# Designing an antibody against chorismate mutase

Target, chorismate mutase from Mesoaciditogaceae: MKSLKAIRGAIFVDEDTPEEIKRRTLQLMEKIYTANSMGDEEVVAVVFSVTKGIRSFNPATAFRESGHDLPLMCLQEADFEGAPLMVVRVMILANSEKSVNVYENGALSLKNGGRK

Starting antibody Fv, numbered sequentially along each chain: VH: QVQLTESGPGLVAPSQSLSITCTVSGFSLTDDEVHWVRQPPGKGLEWLVVIWEDGDTYYNSALKSRLSISKDNSKSQVFLKMNSLQTDDTAMYYCARYSDDYYWGQGTTLTVSS VL: DIELTQSPATLSVTPGDSVSLSCRASQSFPFFLHWYQQKSHESPRLLIKYKEFLNSGIPSRFSGSGSGTDFTLSINSVETEDFGMYFCQQTMKVPFTFGGGTKLEIK

Here is the predicted structure of the unmutated complex.
């Protein structure tokens, strides 16, 4: 049975350009949707965050412009010593039977708490 | 580097069963999913099934009663099994990984003929 | 299931021509449409991801566009190496269906 879940994901981007950020954001969201057998109708809200190295484009804008009419927000991650510079993260609040967290383009190194 | 390699029996008689293996390298089956797709000679591509990293699966509903997918994470192998083979199951069978960049194997041919 | 209908089934052109290939979906979905090229006896080669993003190593004469249910692959100035089959695929929801293909052949 579906219930409300918080599903997390992260993806490294290779460079800070609008095209790269858009492409990687869509890559991350594609994997999350398919791994959790979801569509927009199950999604309550989507919160993106970006690390310090990402300034050229907003992942939330990329997702909205791709045709998704959902509550979206993008946050700046806190800039701690040793934090990665080129990461887009997302948390999705959705009605799902699964809660599969997704890590793409090298972001497996950032995995914590989603799967043991 | 990511590689997927399909292997199978080549020729099988109608009504029999087959098992096709996808051997992967350059990634772990605990981290990424594997899909199967087939292509009859001179025809289009038909998506068959996925097995996700957590072992969950989804089958093409038209073939679900005859298909089974499994994997052995430690051997880096994914197994596609199909029962009650018919001549129209003759096709090239591909395994593919859709995470990061999309990677396809070279395919393996299955011929179903008496 | 999301059904994808490609047209035309065959497109005959002369090298140097510019062409457009159509893929129509049975329902609207945002971005999760991809284009492949396939030459005889080869596995499919990804050209375009997410409707419009050129895959690494693909010549810039290829481009993708579309909205709603209608998607287009464009080839500006076809080269002899471009002849072959072209497929669209959606990855919005399983099953990840393909279009029936368009054959691009020399006139």
């Amino acid at each position: 049975m579906k219930s409300l879940k918080a599903i997390r994901g992260a993806i490294f981007v290779d460079e800070d350009t609008p095209e790269e950020i858009k492409r990687r954001t869509l890559q991350l969201m594609e994997k999350i949707y398919t791994a959790n057998s979801m569509g927009d109708e199950e999604v309550v809200a989507v919160v993106f965050s970006v690390t310090k190295g990402i300034r050229s484009f907003n992942p939330a804008t990329a997702f909205r412009e791709s045709g998704h009419d959902l509550p979206l927000m993008c946050l700046q991650e806190a800039d701690f010593e040793g934090a990665p510079l080129m990461v887009v993260r997302v948390m999705i609040l959705a009605n799902s039977e699964k809660s599969v967290n997704v890590y793409e383009n090298g972001a497996l190194s950032l995995k914590n708490g989603g799967r043991k | 580097q990511v590689q997927l390699t399909e292997s199978g029996p080549g020729l099988v008689a109608p009504s029999q069963s087959l098992s096709i293996t996808c051997t992967v390298s350059g990634f772990s089956l605990t981290d990424d999913e594997v899909h199967w797709v087939r292509q009859p000679p001179g025809k289009g591509l038909e998506w068959l099934v996925v097995i996700w990293e957590d072992g969950d699966t989804y089958y093409n509903s038209a073939l679900k009663s005859r298909l089974s997918i499994s994997k052995d994470n430690s051997k880096s192998q994914v197994f596609l099994k199909m029962n009650s083979l018919q001549t129209d199951d003759t096709a090239m069978y591909y395994c593919a990984r859709y995470s990061d960049d999309y990677y396809w194997g070279q395919g393996t041919t299955l011929t179903v003929s008496s | 299931d999301i059904e994808l209908t490609q047209s035309p089934a065959t497109l005959s052109v002369t090298p140097g021509d510019s062409v457009s290939l159509s893929c129509r979906a049975s329902q609207s979905f945002p971005f999760f449409l991809h284009w492949y090229q396939q030459k005889s006896h080869e596995s499919p080669r990804l050209l375009i991801k997410y409707k419009e993003f050129l895959n690494s190593g693909i010549p810039s004469r290829f481009s993708g566009s579309g909205s709603g249910t209608d998607f287009t692959l464009s080839i500006n100035s076809v080269e002899t190496e471009d002849f072959g089959m072209y497929f669209c695929q959606q990855t919005m929801k399983v099953p990840f269906t393909f279009g029936g293909g368009t054959k691009l052949e020399i006139k």

All structures here are computed, and each binding outcome is a prediction from a modeled interface, not a measurement.

## Around target E30 and K31

Design 1. Heavy E53 salt-bridges target K31, while light Y50 and T91 hydrogen-bond to target E30. What's the likely effect of heavy E to I at position 53, light Y to K at 50 and light T to L at 91?

Result: Likely a large loss in binding. The variant cannot be placed reliably, perhaps because both target charges lose partners.

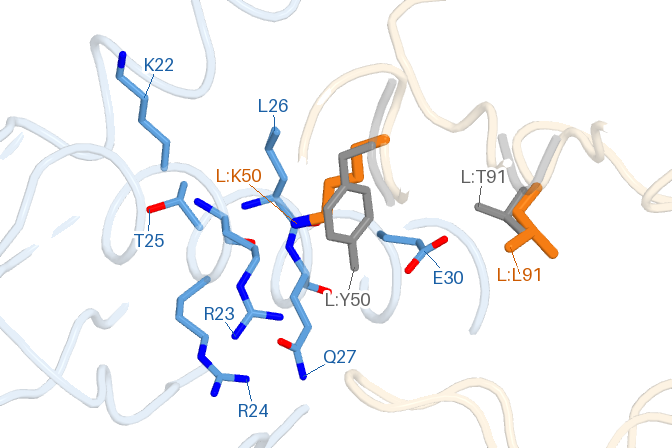
Light Y to K at 50 and T to L at 91, overlaid on the earlier pose near target L26, Q27 and E30 (old side chains gray, new orange, target blue). Here and below, any dashes link polar atoms that lie close in one sampled model; the description keeps to bonds found in a majority of the models.

Design 2. Heavy Y102 and light H34 hydrogen-bond to target E30; heavy D101 has no lasting contact. Would heavy D to G at position 101, heavy Y to H at 102 and light H to Y at 34 disrupt binding?

Result: Yes, predicted binding is severely disrupted, with no dependable pose. The hydrogen bonds may require donors of just the original reach.

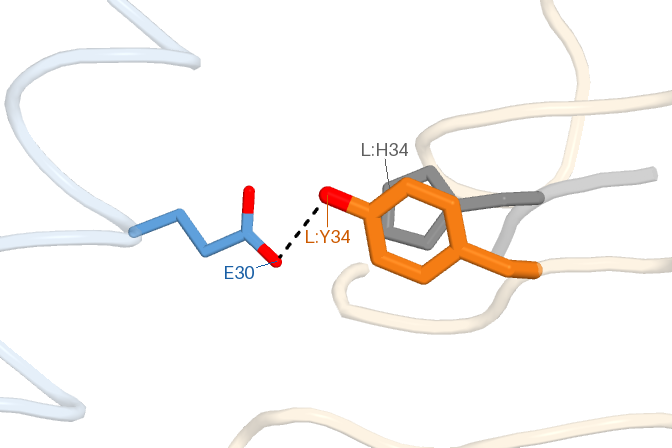
Light H to Y at 34, beside target E30.

Design 3. Heavy D32 pairs with target K31, heavy W52 rests on target T34 and A35, and light Y50 covers target R23, L26, Q27 and E30. How do heavy D to Q at position 32, heavy W to K at 52 and light Y to N at 50 look for binding?

Result: Poor; predicted binding deteriorates sharply. The new contacts are uncertain, but losing aromatic surface and a charge pair could explain it.

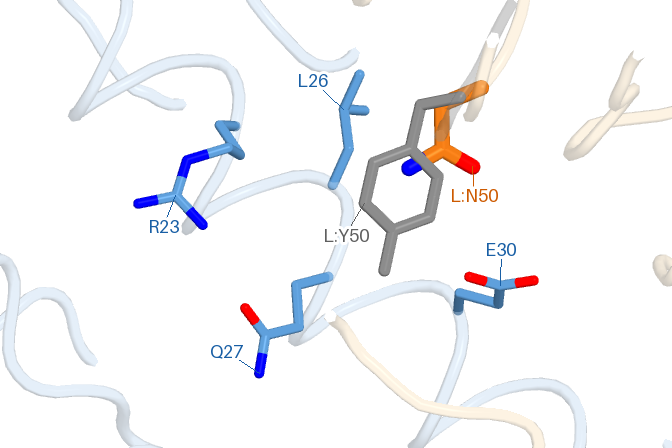
Light Y to N at 50, with target R23, L26, Q27 and E30.

Design 4. What's the likely effect of changing only that helix-covering tyrosine, light Y to D at position 50?

Result: Likely a large loss in binding, with no settled pose. Aspartate probably forfeits the ring's packing and repels target E30.

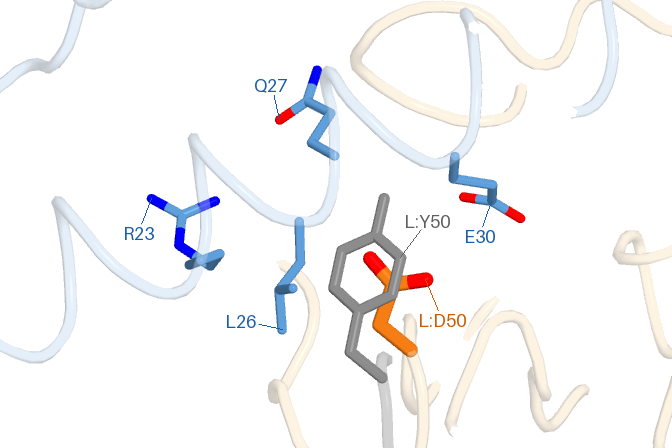
Light Y to D at 50, with target R23, L26, Q27 and E30.

Design 5. Heavy Y102 hydrogen-bonds to target E30, light F32 lies against target M29 and E30, and light F53 against target E19, K22 and R23. Would heavy Y to F at position 102 and light F to L at both 32 and 53 disrupt binding?

Result: Yes, modeled binding falls steeply. Placement is uncertain, and the missing hydroxyl or either lost ring could be responsible.

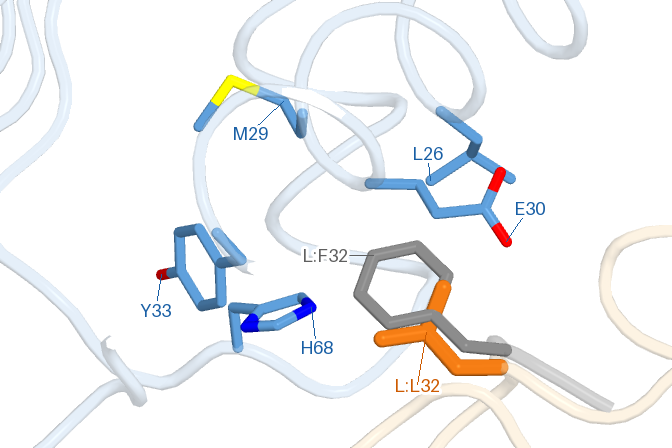
Light F to L at 32, overlaid on the earlier pose near target M29, E30 and Y33.

Design 6. Heavy D54 grazes target V100, heavy D56 salt-bridges target K98, and light Y50 hydrogen-bonds to target E30. How do heavy D to I at position 54, heavy D to T at 56 and light Y to F at 50 look?

Result: Poor; expected binding is far weaker and the pose unresolved. The ring survives, so the lost hydroxyl or the lost negative charges may be to blame.

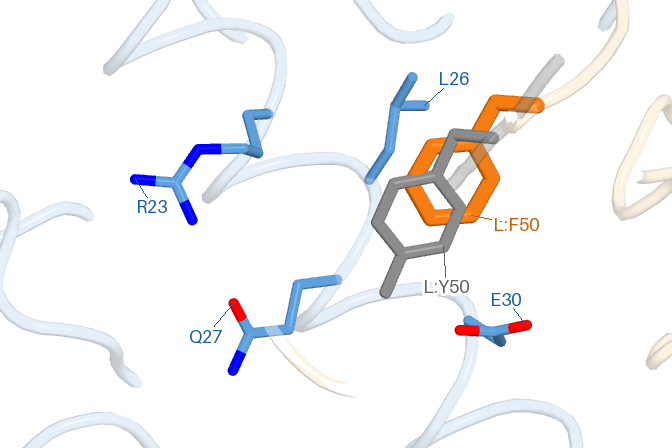
Light Y to F at 50, with target R23, L26, Q27 and E30.

Design 7. Heavy S99 hydrogen-bonds to target K31 and E104, light Y50 sits between target R23 and E30, and light M92 brushes target M38. What's the likely effect of heavy S to T at position 99, light Y to R at 50 and light M to G at 92?

Result: Likely a loss in binding. No trustworthy pose emerges; flexible arginine may be a poor substitute for a flat ring.

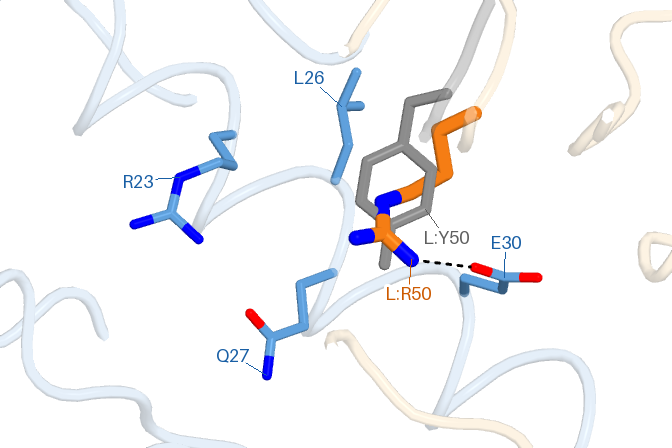
Light Y to R at 50, with target R23, L26, Q27 and E30.

Design 8. Heavy Y102 hydrogen-bonds to target E30. Would heavy Y to M at position 102 alone disrupt binding?

Result: Yes, predicted binding is badly disrupted. The contacts are unresolved, but methionine cannot donate that bond, suggesting that the hydroxyl, or the ring positioning it, matters.

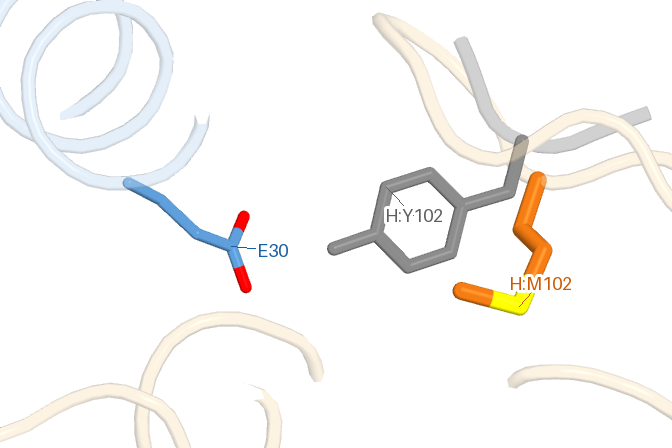
Heavy Y to M at 102, beside target E30.

Design 9. Heavy D32 pairs with target K31, light F32 meets target M29 and E30, and light M92 skims target M38. How do heavy D to E at position 32, light F to S at 32 and light M to E at 92 look?

Result: Poor; computed binding deteriorates greatly, with no clear pose. Lost aromatic packing is one plausible cause. The starting design remains the running best.

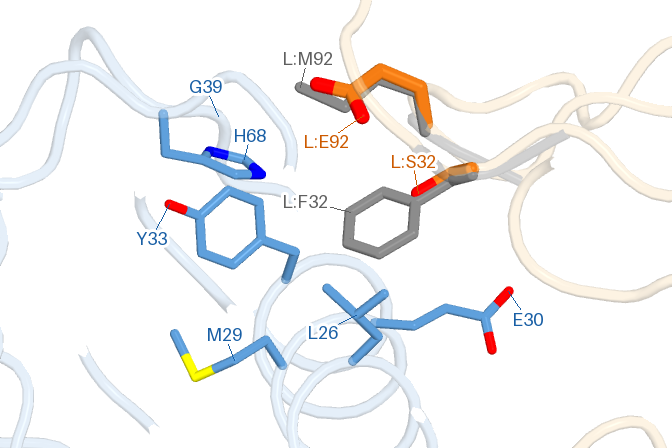
Light F to S at 32 and M to E at 92, overlaid on the earlier pose near target M29, E30 and Y33.

## Target T34 and the neighboring loops

Design 10. Light V94, in CDR-L3, makes no consistent target contact. What's the likely effect of light V to F at position 94?

Result: Likely a gain in binding, making this the running best. Light F94 rests against target T34, probably spanning a gap that valine cannot. Heavy W52 loses its contact with target T34, and heavy D31 with target L108, while heavy D32 no longer crowds the like-charged target E104.

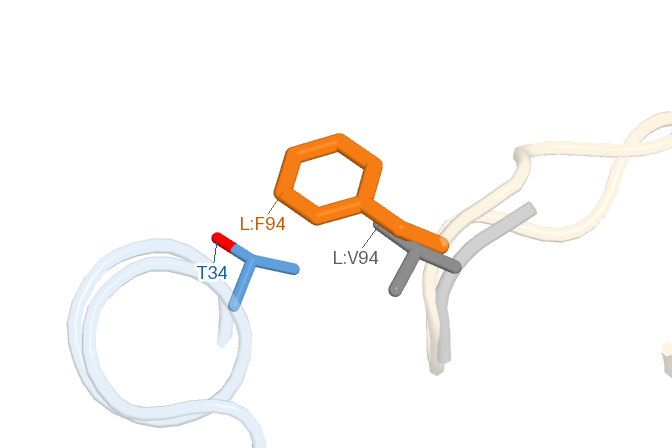
Light V to F at 94, beside target T34.

Design 11. In the running best, heavy Y58 grazes target S37, heavy S99 only brushes target K31, and light P30 lies on target G67 and H68. Would heavy Y to N at position 58, heavy S to L at 99 and light P to Y at 30 disrupt binding?

Result: No, they enhance predicted binding, and all carry forward. Heavy N58 hydrogen-bonds to target S37, light Y30 covers target S66 and G67, and heavy L99 lightly meets target Q27, K31 and E104. Heavy E53 regains its salt bridge to target K31, though some light-chain packing is lost. A compact amide may suit the serine, but no mutation can be credited alone.

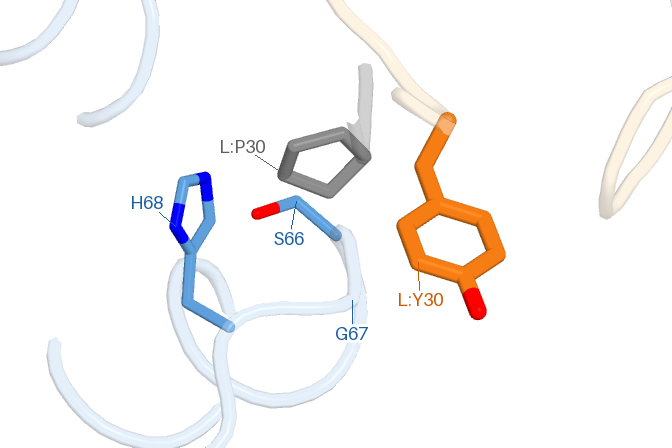
Light P to Y at 30, with target S66, G67 and H68.

Design 12. Light F32 now presses on target E30. How does light F to N at position 32 look for binding?

Result: Poor; modeled binding drops sharply and the pose becomes unreliable. Together with the leucine and serine variants, this suggests that the site needs a broad aromatic face.

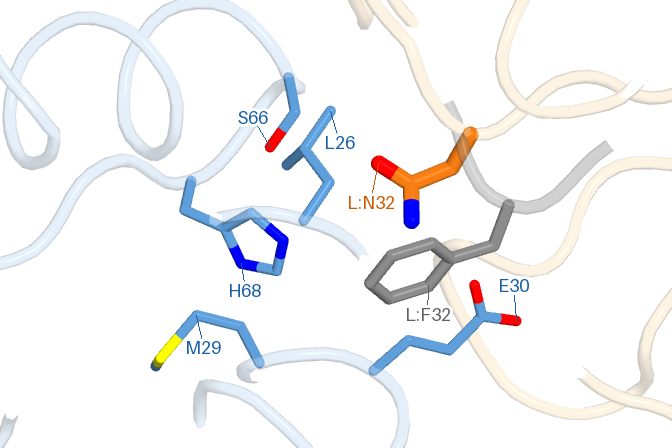
Light F to N at 32, with target L26, M29 and E30.

## The charged flank near target E104

Design 13. Heavy D100, in CDR-H3, now salt-bridges target R23 and R24. What's the likely effect of heavy D to S at position 100?

Result: Likely a gain in binding, and this becomes the running best. Heavy S100 hydrogen-bonds to target E104, while target E30 gains packing from heavy L99 and a salt bridge from light K49. A small neutral donor may let the loop settle beside these acids, outweighing the lost arginine pairings.

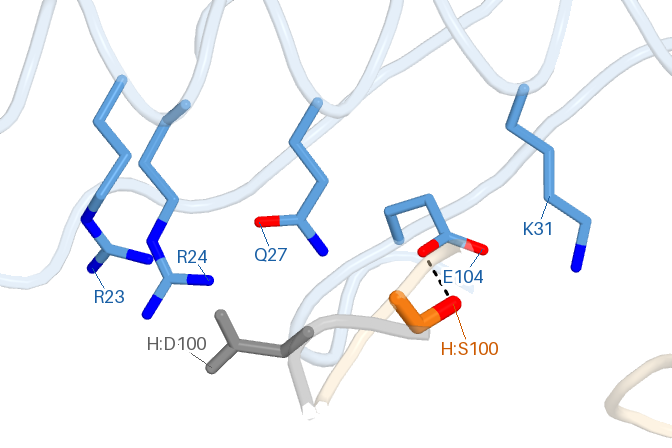
Heavy D to S at 100, with target R23, R24 and E104.

Design 14. Heavy D32 and E53 salt-bridge target K31, and light Y50 contacts target L26, Q27 and E30. Would heavy D to K at position 32, heavy E to D at 53 and light Y to G at 50 disrupt binding?

Result: Yes, expected binding suffers greatly, and the variant cannot be positioned reliably. A positive charge beside target K31, a shorter acid and a deleted ring could each contribute.

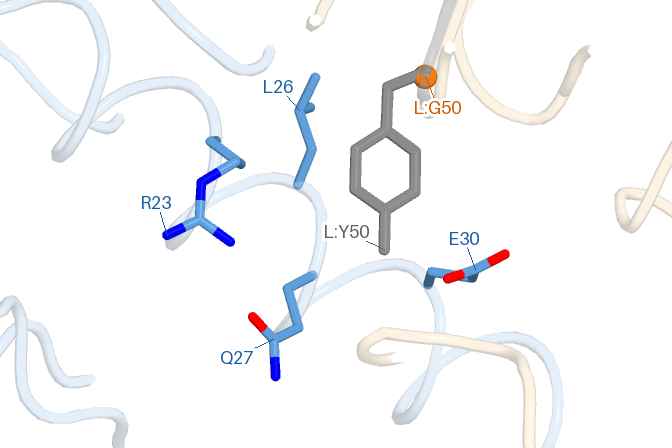
Light Y to G at 50, overlaid on the earlier pose near target L26, Q27 and E30.

## The CDR-L1 and CDR-L3 loops

Design 15. Heavy D101 grazes target R24, light F29 has no stable contact, and light F31 lies against target S66 and H68. How do heavy D to T at position 101, light F to R at 29 and light F to L at 31 look?

Result: Promising: predicted binding improves, and all join the running best. None of the new residues touches the target consistently, so the contacts do not explain the gain.

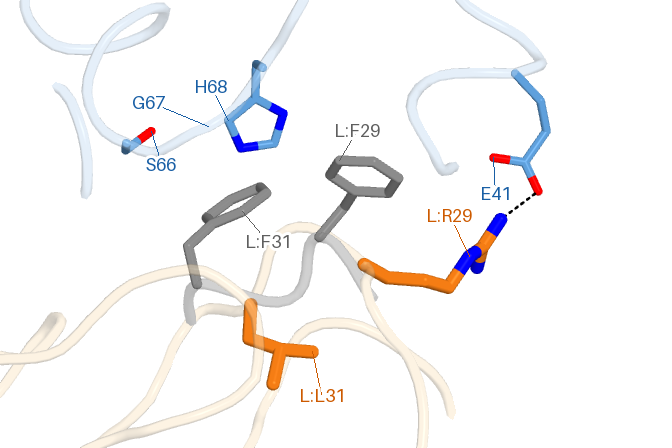
Light F to L at 31 and F to R at 29, with target E41, S66, G67 and H68.

Design 16. Heavy D54 brushes target V100, light L31 has no regular partner, and light M92 rests on target Y33. What's the likely effect of heavy D to E at position 54, light L to F at 31 and light M to Y at 92?

Result: Likely no real change in binding, so the running best stands. Light Y92 meets target Y33 and G39 and hydrogen-bonds to the backbone of target D40. The other mutations add no contacts, suggesting that their positions are peripheral.

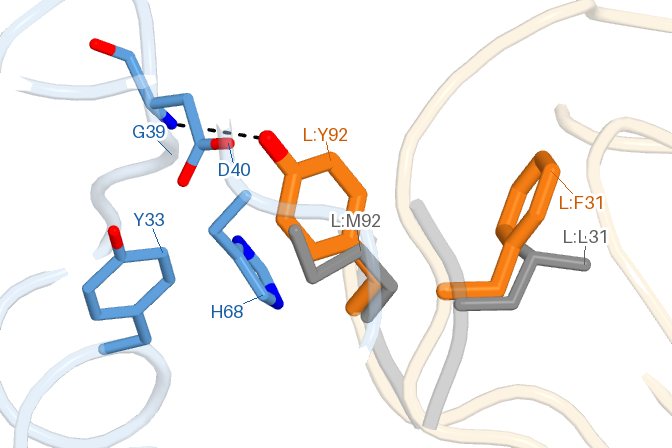
Light M to Y at 92 and L to F at 31, with target Y33, G39, D40 and H68.

Design 17. Light T91 hydrogen-bonds to target E30. Would light T to P at position 91 disrupt binding?

Result: Yes, predicted binding is far weaker. Proline still touches target E30 but has no hydrogen-bond donor, which is probably the main cost. Heavy L99 and W52 also lose packing, although heavy D32 gains a salt bridge to target K31.

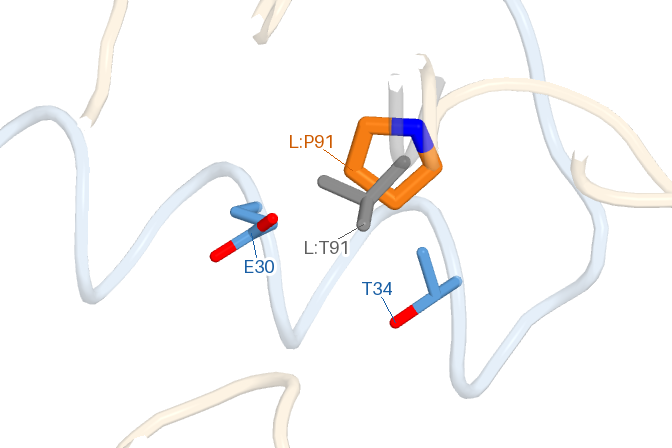
Light T to P at 91, with target E30 and T34.

Design 18. Light M92 rests on target Y33. How does light M to Y at position 92 look by itself?

Result: Unremarkable, with predicted binding about the same, and the mutation is not kept. Tyrosine again reaches target Y33, G39 and the D40 backbone. The extra hydrogen bond may merely replace one with water.

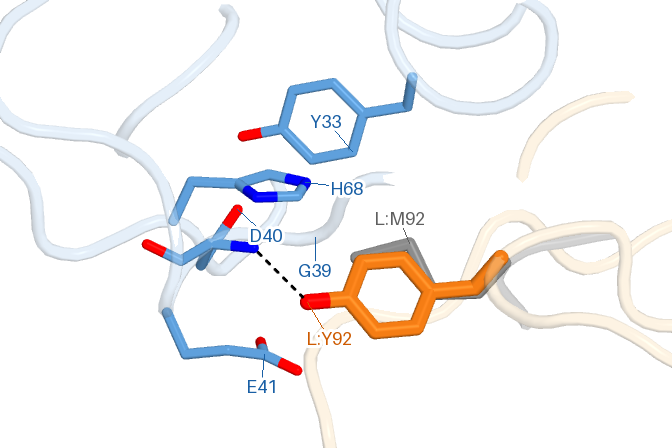
Light M to Y at 92, with target Y33, G39 and D40.

## The whole interface

The overall best is design 15, predicted to bind far better than the start: VH: QVQLTESGPGLVAPSQSLSITCTVSGFSLTDDEVHWVRQPPGKGLEWLVVIWEDGDTNYNSALKSRLSISKDNSKSQVFLKMNSLQTDDTAMYYCARYLSTYYWGQGTTLTVSS VL: DIELTQSPATLSVTPGDSVSLSCRASQSRYLFLHWYQQKSHESPRLLIKYKEFLNSGIPSRFSGSGSGTDFTLSINSVETEDFGMYFCQQTMKFPFTFGGGTKLEIK

Its mutations leave it with heavy N58, L99, S100 and T101, and light R29, Y30, L31 and F94.

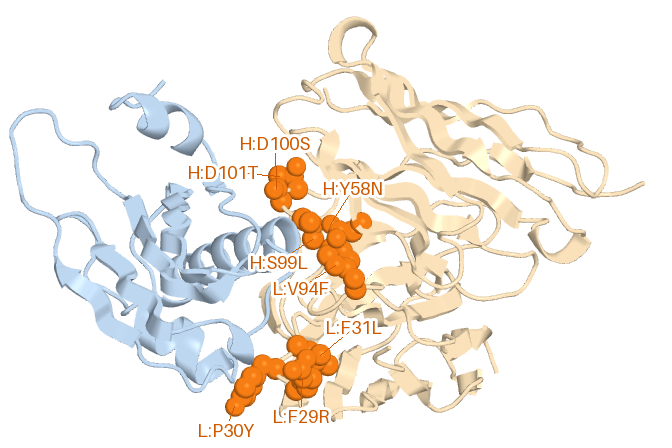
The final complex, with the target pale blue, the binder pale orange and side chains that differ from the start as orange spheres.

The predictions favor surrounding target E30 with hydrogen-bond donors: light H34, Y50 and T91, supported by the positive light K49. They also favor keeping heavy Y102, which bonds to that glutamate in the starting model. Acidic heavy E33 and E53 complement target K31, as heavy D56 does target K98, while a small neutral serine at heavy 100 suits target E104.

Along the target helix, the models favor aromatic rings at light 32, 50 and 94, each supported by a single mutation. Heavy W52 and L99 and light Y30, F53 and F96 add packing, and heavy N58 a hydrogen bond, though their individual worth is untested. Light 92 accepts methionine or tyrosine. The predictions argue against removing donors around target E30, placing an acid at light 50, or giving up the rings at light 32 and 50.